Q: The target is nucleoid-associated protein A2227_04990, from the Patescibacteria group.

Target sequence: MFNKLKHLKDLRSTAKQMQNALANESVTIEKGGITVSMNGNMEITKISLNENLAKDSLEGMLMDCVNDAIKKTQRVMAQKMQEMGGFPGL

Starting minibinder: SLEALIRLVAREEFRRPVRKARRAGRILARVLRARGVSPRRIARVVRRLRVDPREFRRRFVRFLRRAQQ

Modelled complex:
Amino acid sequence: MFNKLKHLKDLRSTAKQMQNALANESVTIEKGGITVSMNGNMEITKISLNENLAKDSLEGMLMDCVNDAIKKTQRVMAQKMQEMGGFPGL
Amino acid sequence: SLEALIRLVAREEFRRPVRKARRAGRILARVLRARGVSPRRIARVVRRLRVDPREFRRRFVRFLRRAQQ
């Protein structure tokens, strides 16, 4: 007999465990005087811009830095989900 | 069904990353505005930085499926 509420509770607990684990993962990208940090849940946790950066290139450099952070974070997310979801065949 | 419950939970947890992505855009806009970047250039940056949350949801569904086995 299915217990829908028990399954739902178990699934929510598992999801919360993953989100807590991802919140502890950190990615930092440093490029051209720009630092962007992001956690495994895609939250920007820090942006630092050197005061000497030229305005002409600022938005392009920041965009590149954030996009690199997003790409690396997605790799970290995939790795963590594989680790906590169990190895295939186990 | 268990599959329906997995999708429900993934959708509930998915709302959080969507809010985070929108917050990231607002943070970038504020930073660029403070440095004197024009509104048009800021809009271009923010449009390009929108995270696609569909991939996150798909990975989360896969994770929940595996965790139930």

A: All structures here are computed, so every effect on binding is a prediction, not a measurement.

Q: Binder Glu13 touches target Ala15 and hydrogen-bonds to Gln19, while binder Arg48 rests on target Met63. Are E13Y and R48Y bad news for binding?

A: Yes, predicted binding suffers badly, so the starting design stays. The variant has no reliable modelled placement, so contacts cannot explain the loss.

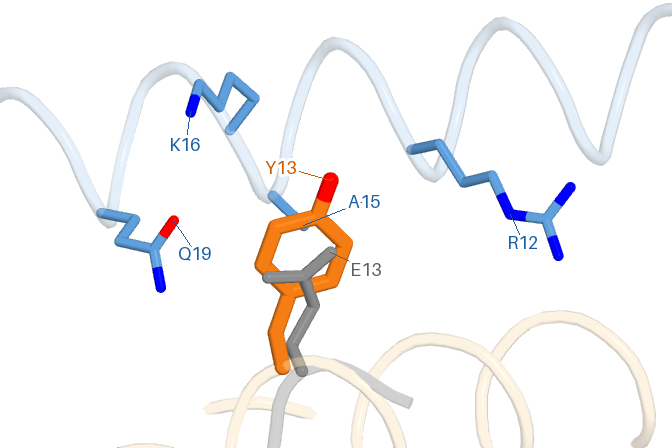
E13Y near target Ala15 and Gln19, with the old side chain gray, the new one orange and target residues blue. Only one of the repeated predictions is pictured each time, with dashes for its possible hydrogen bonds; the discussion ignores those that don't recur across predictions.

Q: Binder Ile27 grazes target Ile47, and binder Arg41 forms a salt bridge with target Glu59. Does the I27V, R41E variant bind more tightly than the starting design?

A: No, predicted binding is weaker, and both are dropped. Val27 still grazes Ile47, but Glu41 puts a negative charge beside Glu59. Repulsion is a plausible cause, though the replacements are not separated.

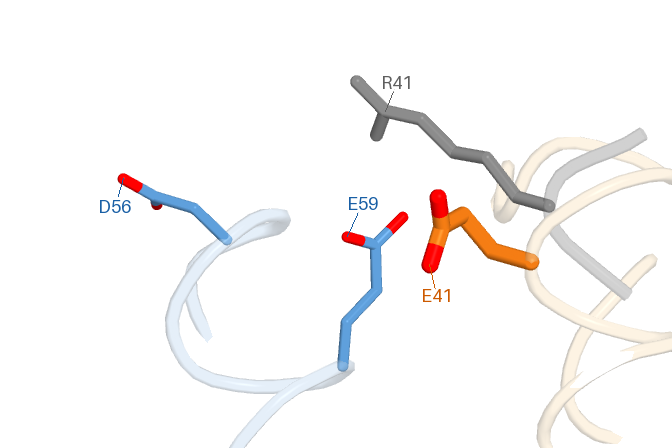
R41E beside target Asp56 and Glu59.

Q: Val51, in a binder loop, lies against target Ile70. Does binding get worse or better with V51I?

A: Better, by prediction, making this the best design so far. Ile51 keeps that contact, and its extra carbon probably improves the hydrophobic fit. Binder Val37 also gains contact with target Glu59.

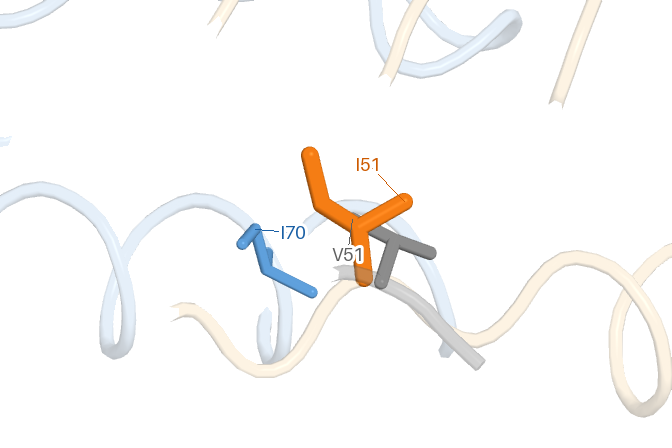
V51I beside target Ile70.

Q: Binder Arg16 has no steady partner, and binder Leu49 touches target Val66. What is the net effect of R16F with L49M?

A: A predicted net loss, so neither is kept. Phe16 reaches target Gln19 and Asn41, while Met49 only brushes Val66, Asn67 and Ile70. Binder Val37 and Val45 lose contacts too. Looser packing may contribute, but neither replacement can be blamed alone.

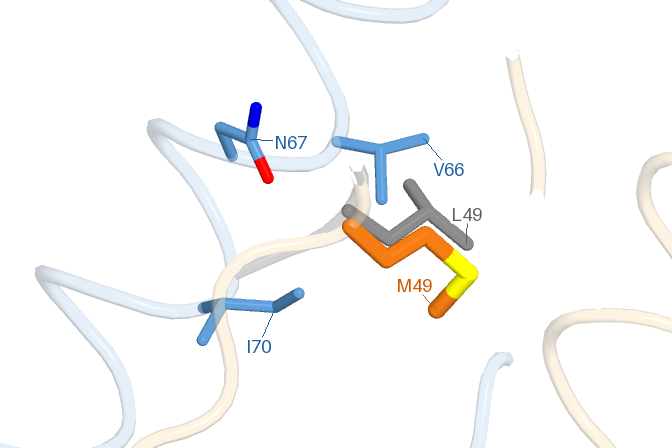
L49M near target Val66, Asn67 and Ile70.

Q: Val31, in the binder's first helix, sits against target Ile47 and Leu49. True or false: V31A binds less tightly than the best design so far.

A: True, predicted binding is far weaker, and valine stays. Ala31 scarcely reaches either strand residue, probably leaving a gap that the branched side chain fills.

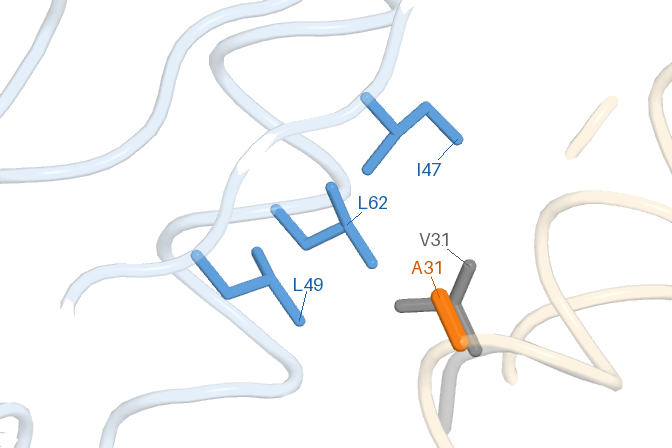
V31A near target Ile47, Leu49 and Leu62.

Q: Binder Pro17 makes no lasting target contact, and binder Val37 touches target Glu59. Do P17L and V37S make the binder less effective?

A: No, it is predicted to be more effective, and both carry forward. Leu17 meets target Met42 and Met77, while Ser37 hydrogen-bonds to Glu59 from its loop. Added hydrophobic contact, a polar partner for the carboxylate and removal of a helix proline could each help.

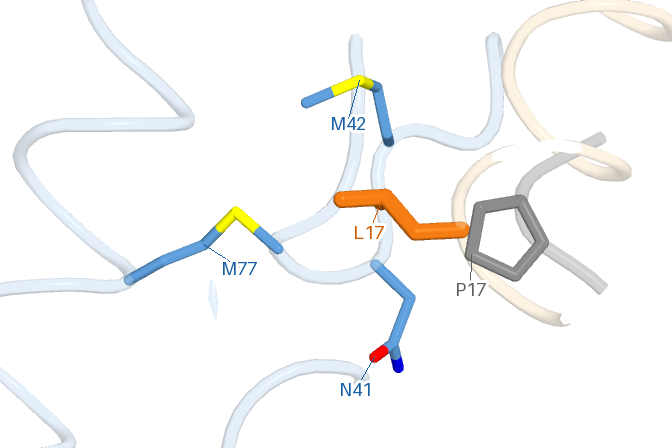
P17L near target Asn41, Met42 and Met77.

Q: Binder Val31 now touches target Ile47, and binder Arg35 lies along target Leu49 and Leu58. Is V31G with R35Y bad news?

A: Yes, modelled binding suffers greatly, and the pair is discarded. Gly31 loses steady contact, and Tyr35 keeps only Leu58. This fits a need for bulk at position 31, although tyrosine may share the blame.

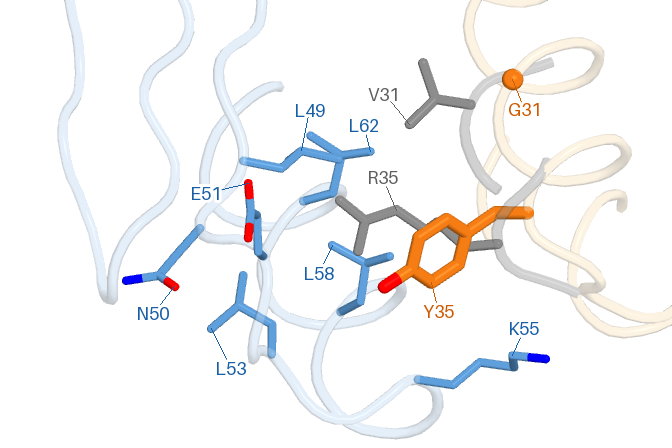
R35Y and V31G near target Leu49, Leu58 and Leu62.

Q: Arg48, in the binder's second helix, touches target Met63 and makes a backbone hydrogen bond to Asn67. Does R48S bind more tightly?

A: No, predicted binding is essentially unchanged, so arginine stays. Ser48 preserves both interactions, suggesting that the long, charged side chain is dispensable.

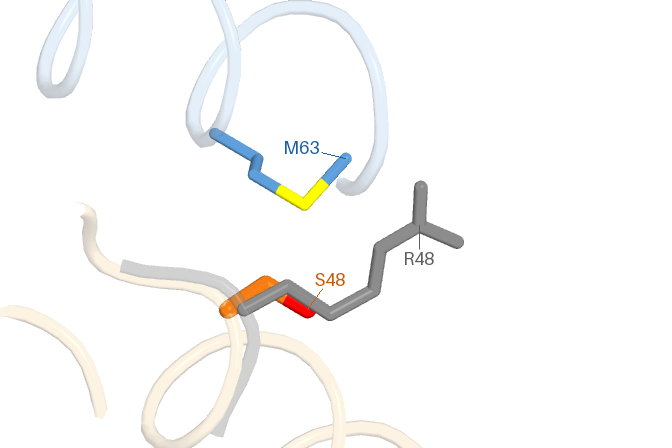
R48S beside target Met63.

Q: Binder Arg41 forms salt bridges with target Asp56 and Glu59, and binder Leu49 touches target Val66. Is binding worse or better with R41G and L49M?

A: Better, the predictions say, and this becomes the best design so far. Gly41 hardly reaches Glu59, while Met49 settles against target Ile70. Binder Leu28 gains target Ile44, and binder Asp52 gains a backbone hydrogen bond to target Gln74. An adjusted fit may outweigh the lost bridges, but L49M loses when paired with R16F, so the credit belongs to the combination.

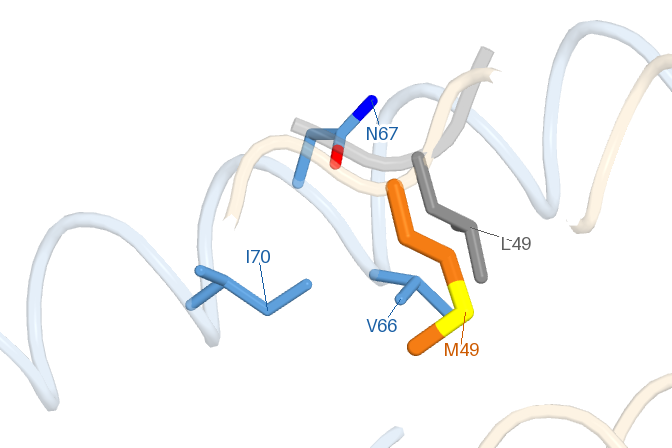
L49M alongside target Val66, Asn67 and Ile70.

Q: Binder Glu13 touches target Ala15 and hydrogen-bonds to Gln19, while binder Arg35 covers target Leu49 and Leu58. What is the net effect of E13I with R35L?

A: A large predicted loss, so both are rejected. No dependable bound arrangement emerges, leaving the cause unresolved.

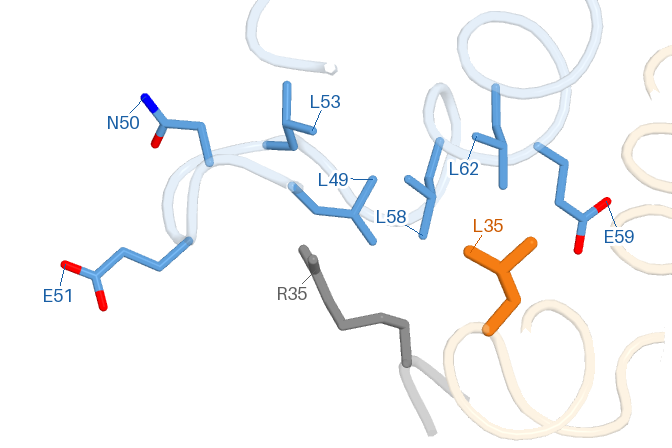
R35L laid onto the earlier design's pose, near target Leu49 and Leu58.

Q: Binder Ala21 has no regular contact, and Arg59, in the binder's third helix, touches target Ala78. True or false: A21L with R59M weakens binding.

A: False, predicted binding is roughly equal, and neither is adopted. Leu21 reaches target Met42 and Ile70, and Met59 adds target Met77 and Met81. However, binder Arg48 and Arg50 lose their backbone hydrogen bonds to target Asn67, perhaps cancelling the gains.

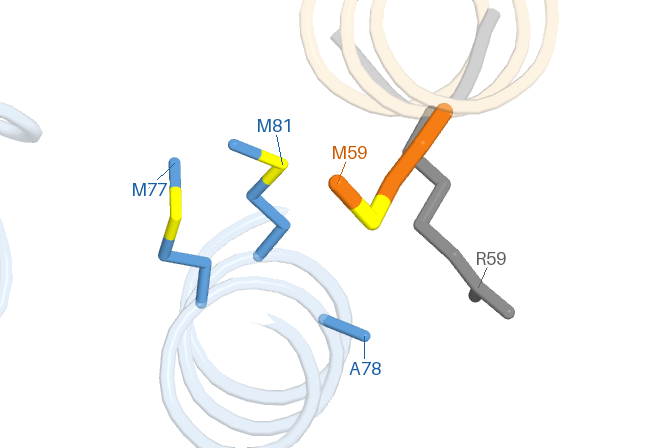
R59M near target Met77, Ala78 and Met81.

Q: Binder Arg16 now touches target Gln19, while binder Arg47 has no steady partner. Do R16F and R47G make the binder less effective?

A: No, it is computed to be about equally effective, and the best design so far stands. Phe16 touches target Gln19 and Asn41, and Gly47 remains unengaged. Binder Glu13 loses target Ala15, so contacts may simply be traded.

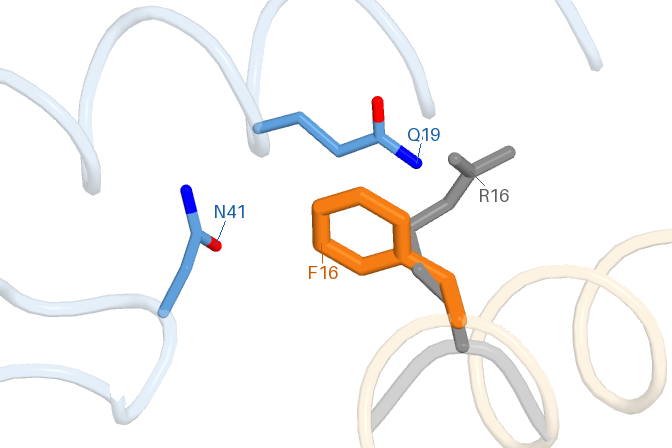
R16F beside target Gln19 and Asn41.

Q: Binder Arg48 and Arg50 touch target Met63 and Asn67 respectively, and both make backbone hydrogen bonds to Asn67. Are R48G and R50G bad news?

A: Yes, predicted binding falls sharply, so both arginines stay. The variant cannot be placed on the target with confidence. Since serine is tolerated at 48, the trouble may be excess flexibility from two glycines, or loss of the Arg50 side chain.

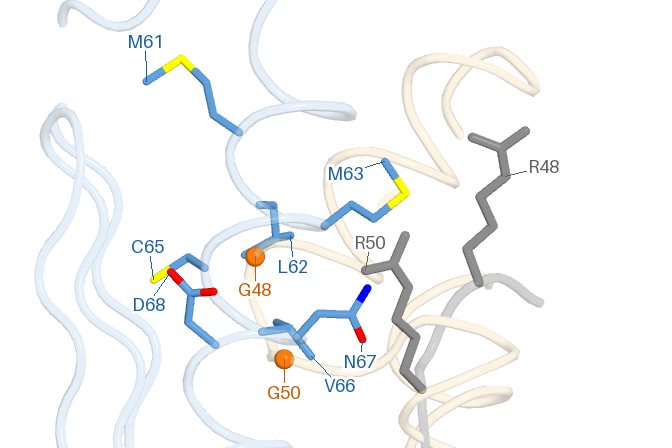
R48G and R50G laid onto the earlier design's pose, near target Met63, Val66 and Asn67.

Q: Binder Glu12 forms a salt bridge with target Arg12, and binder Gln68 touches target Leu11. Does the E12Y, Q68Y variant bind more tightly?

A: No, modelled binding is weaker, and it is set aside. Tyr68 adds target His7 and Asp10, but Tyr12 has no steady contact, and binder Val9 loses Arg12. Releasing that arginine probably costs more than the new contacts return.

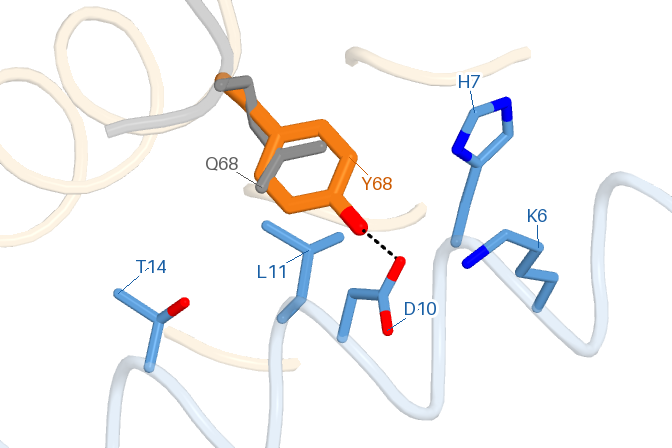
Q68Y near target His7, Asp10 and Leu11.

Q: Binder Leu2 skims target Leu11, and binder Ser37 hydrogen-bonds to target Glu59. Is binding worse or better with L2E and S37G?

A: Worse, by prediction, so neither carries forward. Glu2 finds no stable partner, and Gly37 only brushes Glu59. The missing hydroxyl may matter, though its effect is not isolated.

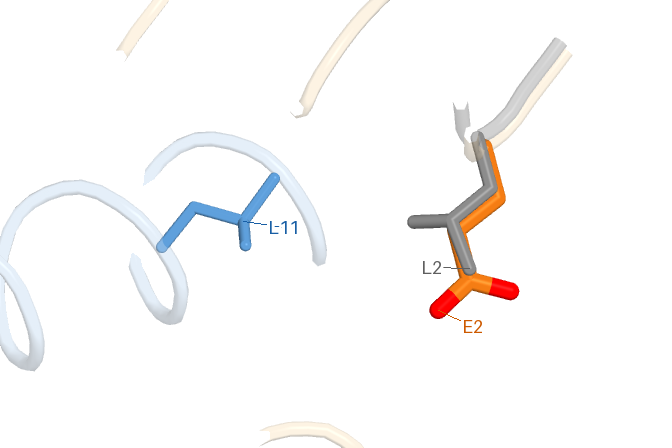
L2E near target Leu11.

Q: Binder Ser37 bonds to target Glu59, and binder Asp52 makes a backbone hydrogen bond to target Gln74. What is the net effect of S37K with D52A?

A: A predicted net loss, and both are dropped. Lys37 touches target Lys55, Leu58 and Glu59 and hydrogen-bonds to the Lys55 backbone, while Ala52 merely grazes Gln74. The new contacts apparently fail to make up for the original hydrogen bonds.

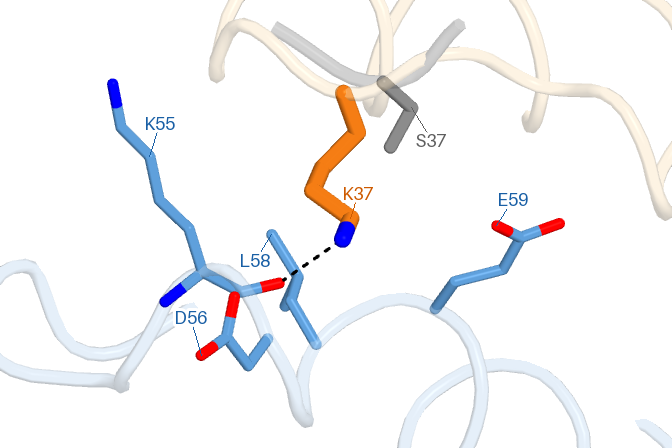
S37K near target Lys55, Leu58 and Glu59.

Q: Which design comes out best overall?

A: The one carrying P17L, V37S, R41G, L49M and V51I. It has a confidently modelled interface and is predicted to bind far better than the start.

Its sequence: SLEALIRLVAREEFRRLVRKARRAGRILARVLRARGSSPRGIARVVRRMRIDPREFRRRFVRFLRRAQQ

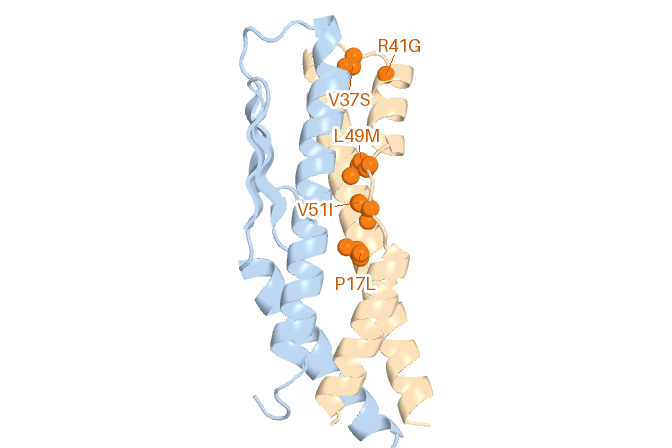
The final complex, with the target pale blue, the binder pale orange and side chains that differ from the start as orange spheres.

Q: What does this target want from a binder?

A: The predictions favor a broad, closely fitted hydrophobic face. The clearest cases are branched side chains: binder Val31 against target Ile47 and Leu49, and binder Ile51 against target Ile70. Binder Leu17 and Met49 join that face, each as half of a favorable pair. Binder Leu28, Leu32, Phe56, Phe60, Phe63 and Leu64 also carry the modelled interface, though no variant tests them.

Around that face, the predictions appear to favor matched polar partners: binder Glu12 with target Arg12, binder Glu13 with target Gln19, binder Ser37 with target Glu59, and backbone hydrogen bonds to target Asn67 and Gln74.

They disfavor shrinking binder Val31. On the weaker evidence of paired replacements, they also disfavor a negative charge beside target Glu59, glycines at both binder positions 48 and 50, and hydrophobic or aromatic substitutes for binder Glu13 and Arg35.